Designing a minibinder against ribosomal protein uL23

Target, bacterial large ribosomal subunit protein uL23 or a domain of it: MNAYDVIKRPVITEKNTFLMDQGQYTFEVDPKSTKHDVKAAVEEIFKVNVLAVNTINVPSKVKLKRRRGGRPIVGRTSSWKKAIVKLAPGQRIEIFEGV

Starting binder, 84 residues in three helices: SEEEERRMIRLRLRLGGYVAQQLLRELPPELIPEEVRRAALELIRAVRRLQRDGSPRSMREARRAARRFNRAFRRMLRRHRERQ

Structure prediction before any mutation:
């Protein structure tokens, strides 16, 4: 699987900014990707050594949306796959390094 | 290989734009220093210009904005860690 097809986008939350300082990075990845696909993609794109990958399937959630007229309508979030990538000690993903 | 390097730089700039957008969208405003907010907005705009025209000038501007954002973002992460 092509590395550009595996890694969809970085994921930033208040909680995971703490993990980034510890060398752990979170990405949304292709649902069909394996841990090996994610490791290879991150190593190719960012030129780092990946020690571990943990994947989590994030299920869809029901959302209530407000519309005019006051009656909520039902929507759903898309399911997606999260990958938490741990780098070798002393390494970090430098999205902007060498830019 | 020079073409591959340019392709990787463009990818990194696009991903950096997503980081900047997610930061502004997902983190509470009180946790985002003004320096980081300004640099994030500059990067987002520069990446959009790069995606539209792809010129060497837009590339240089995006790279500069990315370096400014990275510096501000790294300072923010250090301050959060030190307050833990």
């Amino acid at each position: 699987m092509n590395a550009y097809d595996v890694i969809k986008r970085p994921v930033i939350t208040e909680k995971n900014t703490f993990l980034m300082d510890q060398g752990q990075y979170t990405f949304e990845v292709d649902p069909k990707s394996t841990k090996h696909d994610v490791k290879a993609a991150v190593e190719e794109i960012f030129k780092v050594n990946v020690l571990a990958v943990n994947t989590i399937n994030v299920p869809s959630k029901v959302k209530l949306k407000r519309r005019r007229g006051g009656r909520p309508i039902v929507g759903r979030t898309s399911s997606w796959k999260k990958a938490i990538v741990k780098l070798a000690p002393g390494q970090r993903i430098e999205i902007f390094e060498g830019v | 290989s020079e073409e591959e390097e340019r392709r990787m730089i463009r990818l990194r700039l696009r991903l950096g734009g997503y980081v900047a957008q997610q930061l502004l969208r997902e983190l509470p405003p009180e946790l985002i220093p003004e320096e980081v907010r300004r640099a994030a907005l500059e990067l987002i705009r520069a990446v959009r210009r790069l995606q539209r025209d792809g010129s060497p000038r837009s590339m240089r501007e995006a790279r500069r904005a990315a370096r400014r954002f990275n510096r501000a973002f790294r300072r923010m992460l250090r301050r959060h860690r030190e307050r833990q």

The site on the target spans helical residues such as Tyr4, Thr17, Met20 and Ile45, strand residues such as Pro10 and Tyr25, and loops including Ile12 and Arg92 to Val99. All structures and outcomes here are unverified model predictions, not measurements. Each candidate is made from the best design so far, called the baseline, and compared with it.

1. R74Y replaces an arginine in the binder's third helix. Its contacts are unknown, because the starting design has no reliable position on the target. In the presence of R74Y, predicted binding appears unaffected. The candidate is equally unsettled, and the baseline stands.

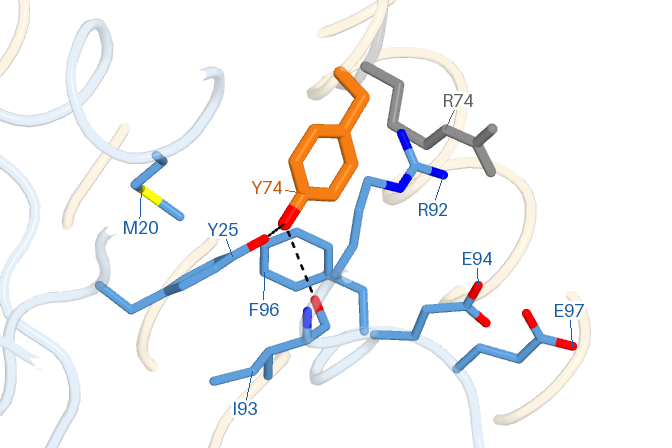
R74Y near target Met20, Tyr25 and Glu94, with the old side chain gray, the new one orange and target residues blue. These views use one predicted model apiece and draw its polar contacts as dashes; the text goes by what most predictions agree on, which may be fewer bonds.

2. R63K exchanges one positive side chain for another in helix 3, again without known contacts. With R63K in place, the binder is expected to bind about the same. No definite docking emerges, and the change is set aside.

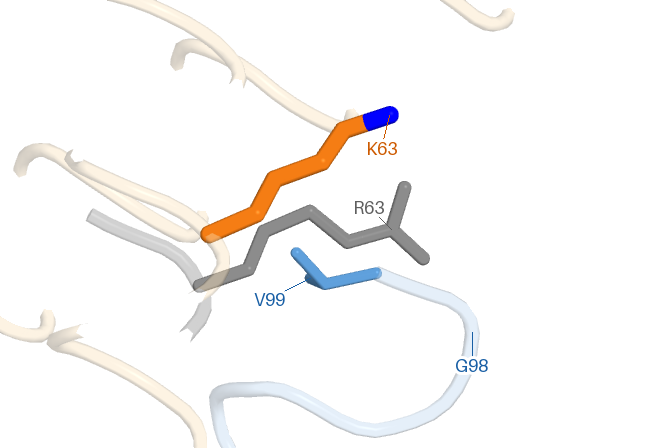
R63K beside target Gly98 and Val99.

3. A66Y puts a large ring where helix 3 has a methyl group with no assignable partner. The modelled interaction keeps roughly the strength of the baseline. Without a dependable complex, this says little about the space available there. Binder Ala66 stays.

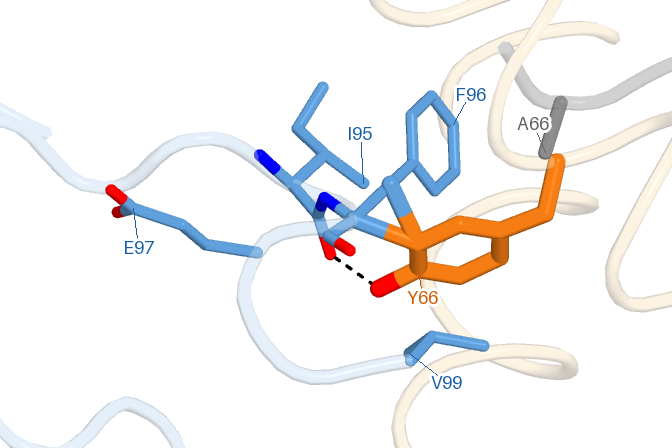
A66Y near target Ile95, Phe96 and Val99.

4. R12P replaces a helix 1 arginine whose contacts are also undefined. Predicted binding appears diminished. Docking remains uncertain, but proline cannot donate a backbone hydrogen bond and probably disrupts the helix. The change is dropped.

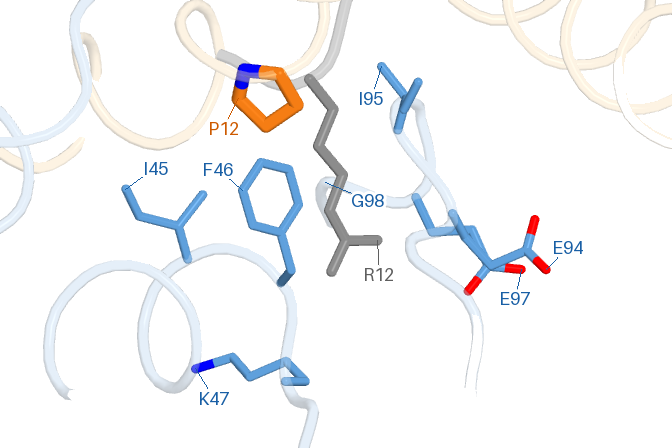
R12P near target Ile45, Phe46 and Glu97.

5. Y18I/L27K removes a ring from helix 1 and adds a charge to the following loop, where neither original residue has established contacts. With both in place, the binder is expected to bind much as before. Its placement is still unresolved, and neither change is kept.

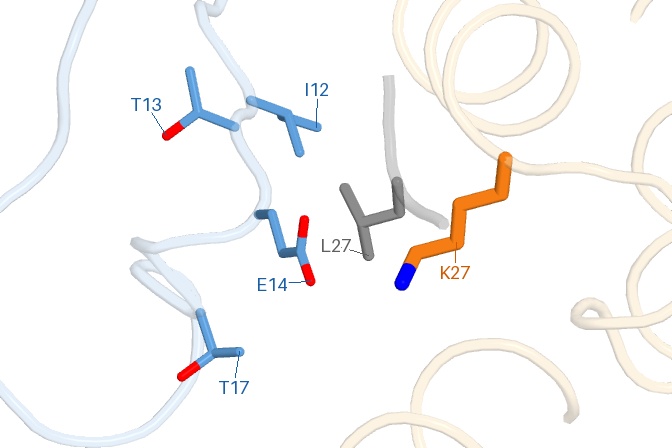
L27K near target Ile12, Thr13, Glu14 and Thr17.

6. E26N turns a glutamate at the end of helix 1, with no known partner, into a shorter, neutral amide. The modelled interaction gains greatly over the baseline. The binder now docks in a defined way, with its Asn26 hydrogen-bonded to the backbone of target Ile12. Removing a negative charge near target Glu14 may matter more than that bond. This candidate becomes the baseline.

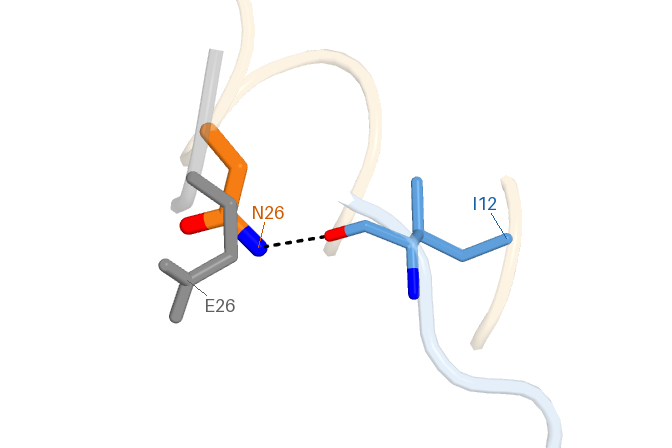
E26N beside target Ile12.

7. L11F enlarges a helix 1 leucine that makes no consistent contact with the target. In its presence, predicted binding appears enhanced. The new ring lies against target Tyr4, Ile7 and Ile45, while binder Met8 loses contact with Tyr4. An aromatic side chain probably reaches a hydrophobic patch that leucine cannot cover. L11F is carried forward.

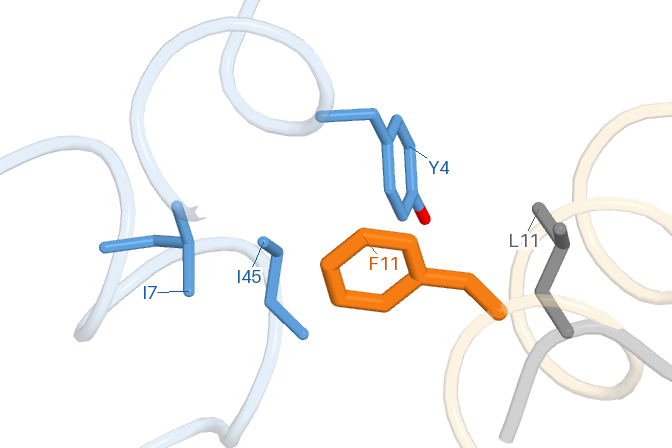
L11F with target Tyr4, Ile7 and Ile45.

8. R63K returns in the docked binder, where Arg63 rests against target Val99. With lysine in place, the binder is expected to bind about equally well. Lys63 keeps that contact, and binder Arg12 and Arg67 pick up target Ile45 and Val99, respectively. Either long side chain seems adequate, and the baseline stands.

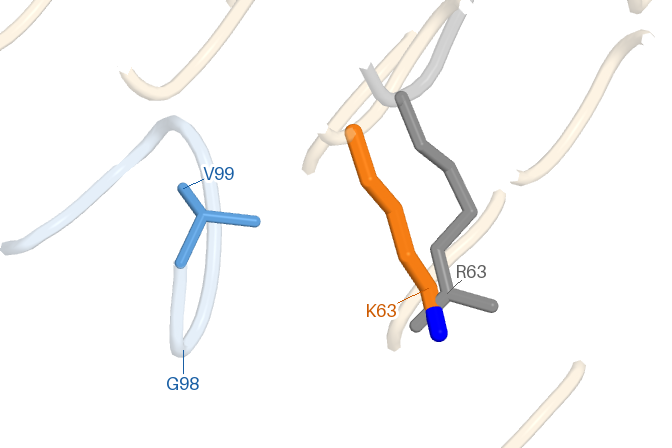
R63K next to target Gly98 and Val99.

9. L27V shortens a binder loop residue that sits against target Thr13, Glu14, Thr17 and Phe18. The modelled interaction loses strength against the baseline. Valine only grazes target Ile12, Thr13, Glu14 and Thr17. Binder Arg67 gains contact with target Val99, but binder Arg12 loses a hydrogen bond to the backbone of target Glu97. Leucine's extra reach is probably needed, and it is retained.

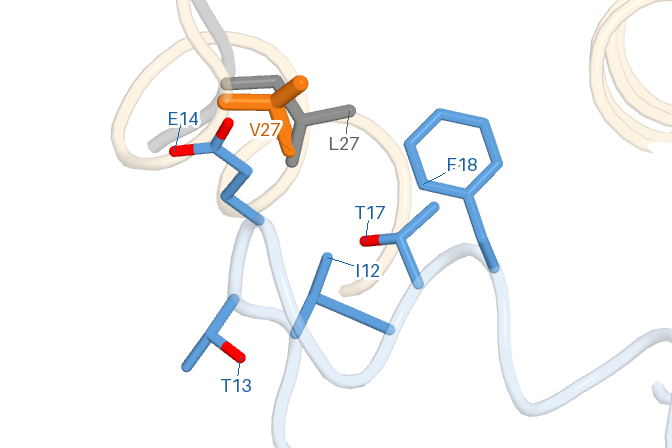
L27V with target Thr13, Glu14, Thr17 and Phe18.

10. L43H puts a polar ring in helix 2, where the leucine contacts target Phe96. Predicted binding appears unaffected. The histidine hardly reaches Phe96, while binder Arg12 gains contact with target Ile45. The leucine's contact may therefore contribute little. The change is not kept.

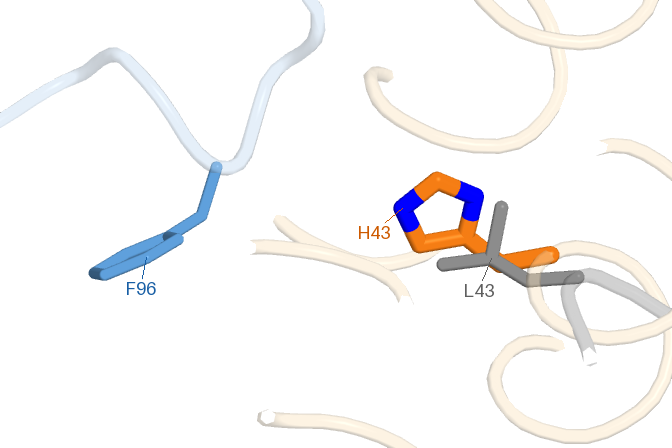
L43H beside target Phe96.

11. N26L removes the binder amide that hydrogen-bonds to the backbone of target Ile12. With N26L in place, the binder is expected to bind about the same. The leucine just brushes Ile12. Binder Leu27 loses target Glu14, and binder Arg12 gains target Ile45. Since the hydrogen bond seems dispensable, the benefit of E26N probably comes from removing glutamate. Asn26 stays.

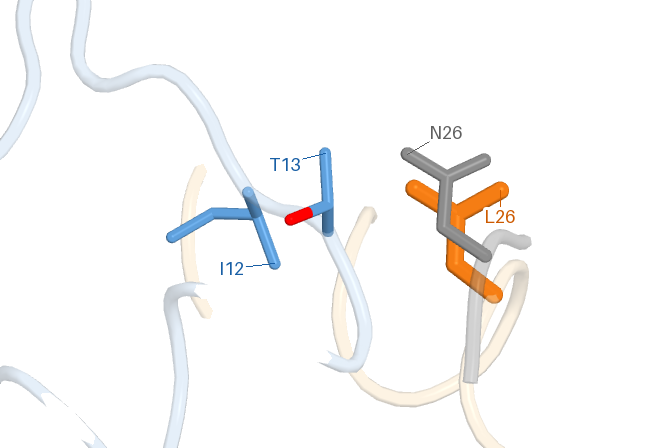
N26L with target Ile12 and Thr13.

12. R12W replaces the helix 1 arginine that hydrogen-bonds to the backbone of target Glu97. The modelled interaction is weaker than that of the baseline. Tryptophan contacts target Phe46 and Ile95 instead. A flexible, positive side chain may suit this spot, near the target's acidic tail, better than a rigid ring. The change is discarded.

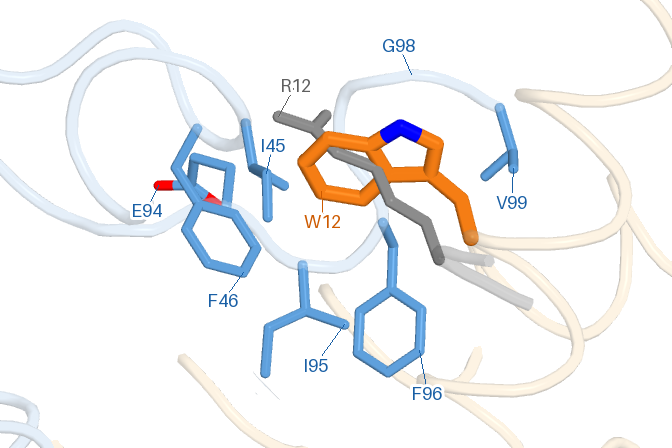
R12W with target Phe46 and Ile95.

13. F11Y adds a hydroxyl to the binder ring that lies against target Tyr4, Ile7 and Ile45. In its presence, predicted binding appears unaffected. Tyrosine keeps only the Tyr4 contact, and binder Arg12 loses its hydrogen bond to target Glu97. A ring against Tyr4 may be sufficient, and that hydrogen bond seems inessential. Binder Phe11 remains.

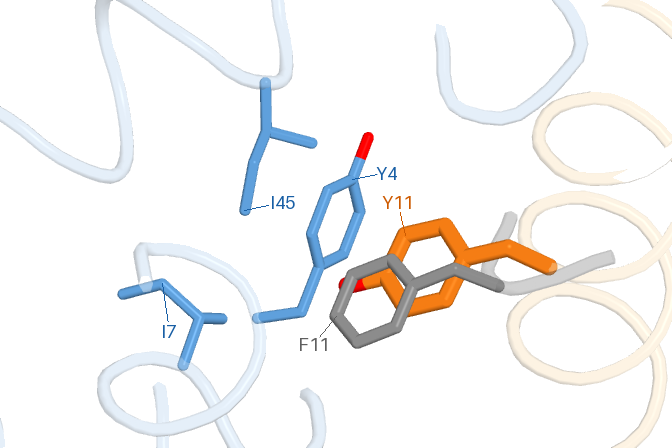
F11Y with target Tyr4, Ile7 and Ile45.

14. A66V enlarges a helix 3 alanine that touches target Phe96. With valine in place, the binder is expected to bind worse. Valine touches the same ring, so the contacts do not explain the loss. Its branched side chain may crowd the docked interface or suit the helix less well. Alanine is retained.

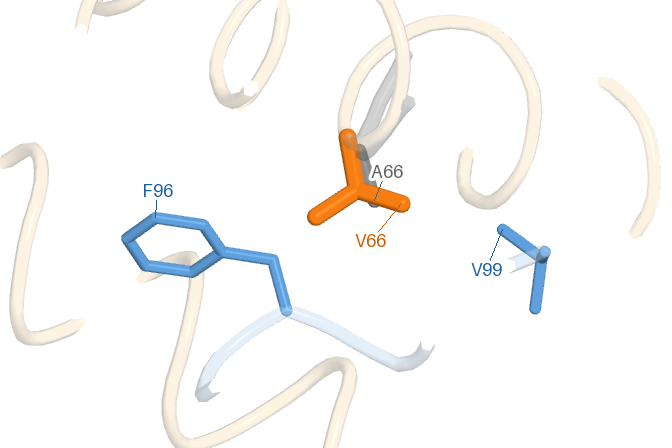
A66V beside target Phe96 and Val99.

15. F73L removes a helix 3 ring that rests on target Thr17 and Met20. The modelled interaction gains strength over the baseline. The leucine contacts target Phe96 instead. A smaller, more flexible hydrophobic group may let the helix sit more comfortably. This candidate becomes the baseline.

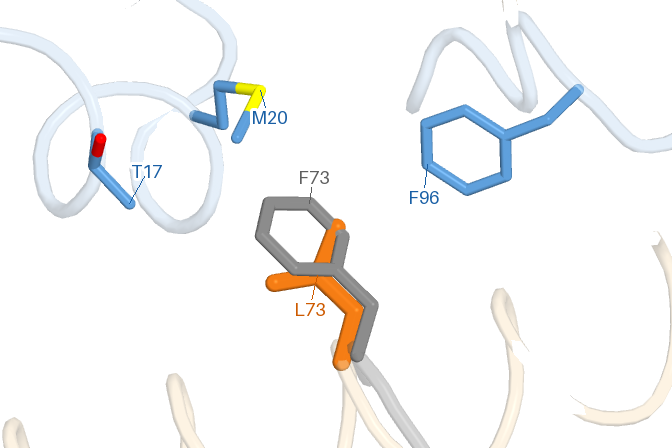
F73L with target Thr17, Met20 and Phe96.

16. I9Y/F11V alters two helix 1 residues: Ile9, which grazes target Gly98, and Phe11, which covers target Tyr4, Ile7 and Ile45. Predicted binding appears diminished. Binder Tyr9 reaches target Gly98 and Val99, but binder Val11 keeps only Tyr4, and binder Met8 loses Ile45. Losing the ring at position 11 is a plausible cause, although the two changes cannot be separated. Neither is kept.

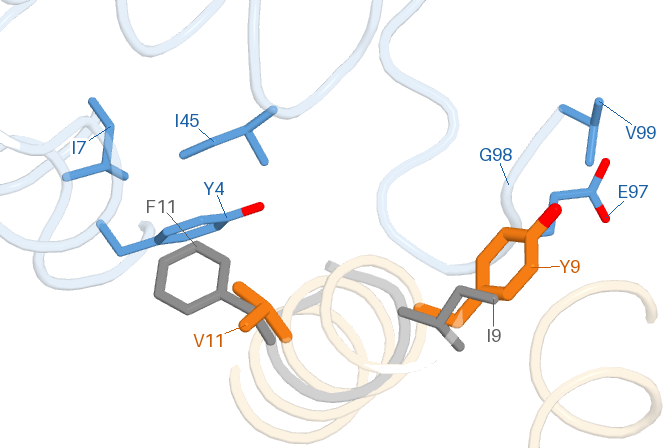
I9Y/F11V with target Tyr4, Ile7, Ile45, Gly98 and Val99.

17. Y18M/R74Y replaces binder Tyr18, which lies against target Arg9 and Pro10, and binder Arg74, which forms salt bridges with target Glu94 and Glu97. With both in place, the binder is expected to bind better. Met18 keeps the tyrosine's partners. Tyr74 contacts target Met20 and Arg92 and hydrogen-bonds to target Tyr25 and the backbone of Ile93. Binder Gln22 gains a hydrogen bond to the backbone of target Pro10, while binder Leu23 and Leu73 gain target Ile12 and Met20, respectively. These contacts may outweigh the lost salt bridges, but neither change can take sole credit, since R74Y was tested alone only before docking was defined. Both are kept.

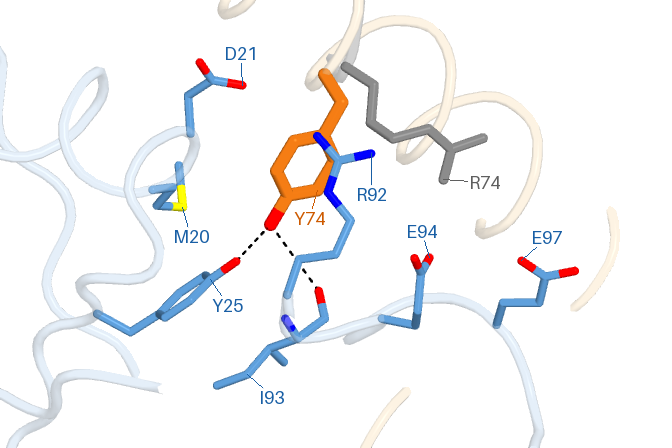
R74Y with target Met20, Tyr25, Arg92 and Ile93.

The best design carries L11F/Y18M/E26N/F73L/R74Y. It has a confidently modelled interface and is predicted to bind far better than the starting binder.

Final sequence: SEEEERRMIRFRLRLGGMVAQQLLRNLPPELIPEEVRRAALELIRAVRRLQRDGSPRSMREARRAARRFNRALYRMLRRHRERQ

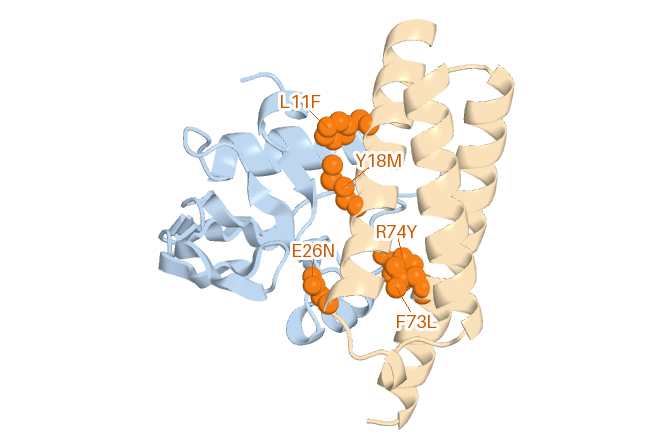
The final complex, with the target pale blue, the binder pale orange and side chains that differ from the start as orange spheres.

The predictions favor a largely hydrophobic interface carried by binder helices 1 and 3. Helix 1 suits an aromatic residue at position 11 against target Tyr4, and arginine at 12, which in the final model hydrogen-bonds to the backbone of target Ile45 and Phe46. Binder Leu15, Met18, Val19 and Gln22 cover the target stretch from Arg9 to Ile12. Position 26 does best with a neutral side chain, and 27 with leucine's reach toward target Glu14 and Thr17.

In helix 3, a small residue is favored at 66, beside binder Phe69 and Asn70 on target Phe96. Leucine is preferred at 73, by target Met20. Tyrosine at 74, supported only together with Met18, combines packing with hydrogen bonds around target Tyr25 and Ile93. Positions 43 and 63 tolerate the substitutions tried. The predictions disfavor glutamate at 26, proline or tryptophan at 12, valine at 27 or 66, and the I9Y/F11V pair.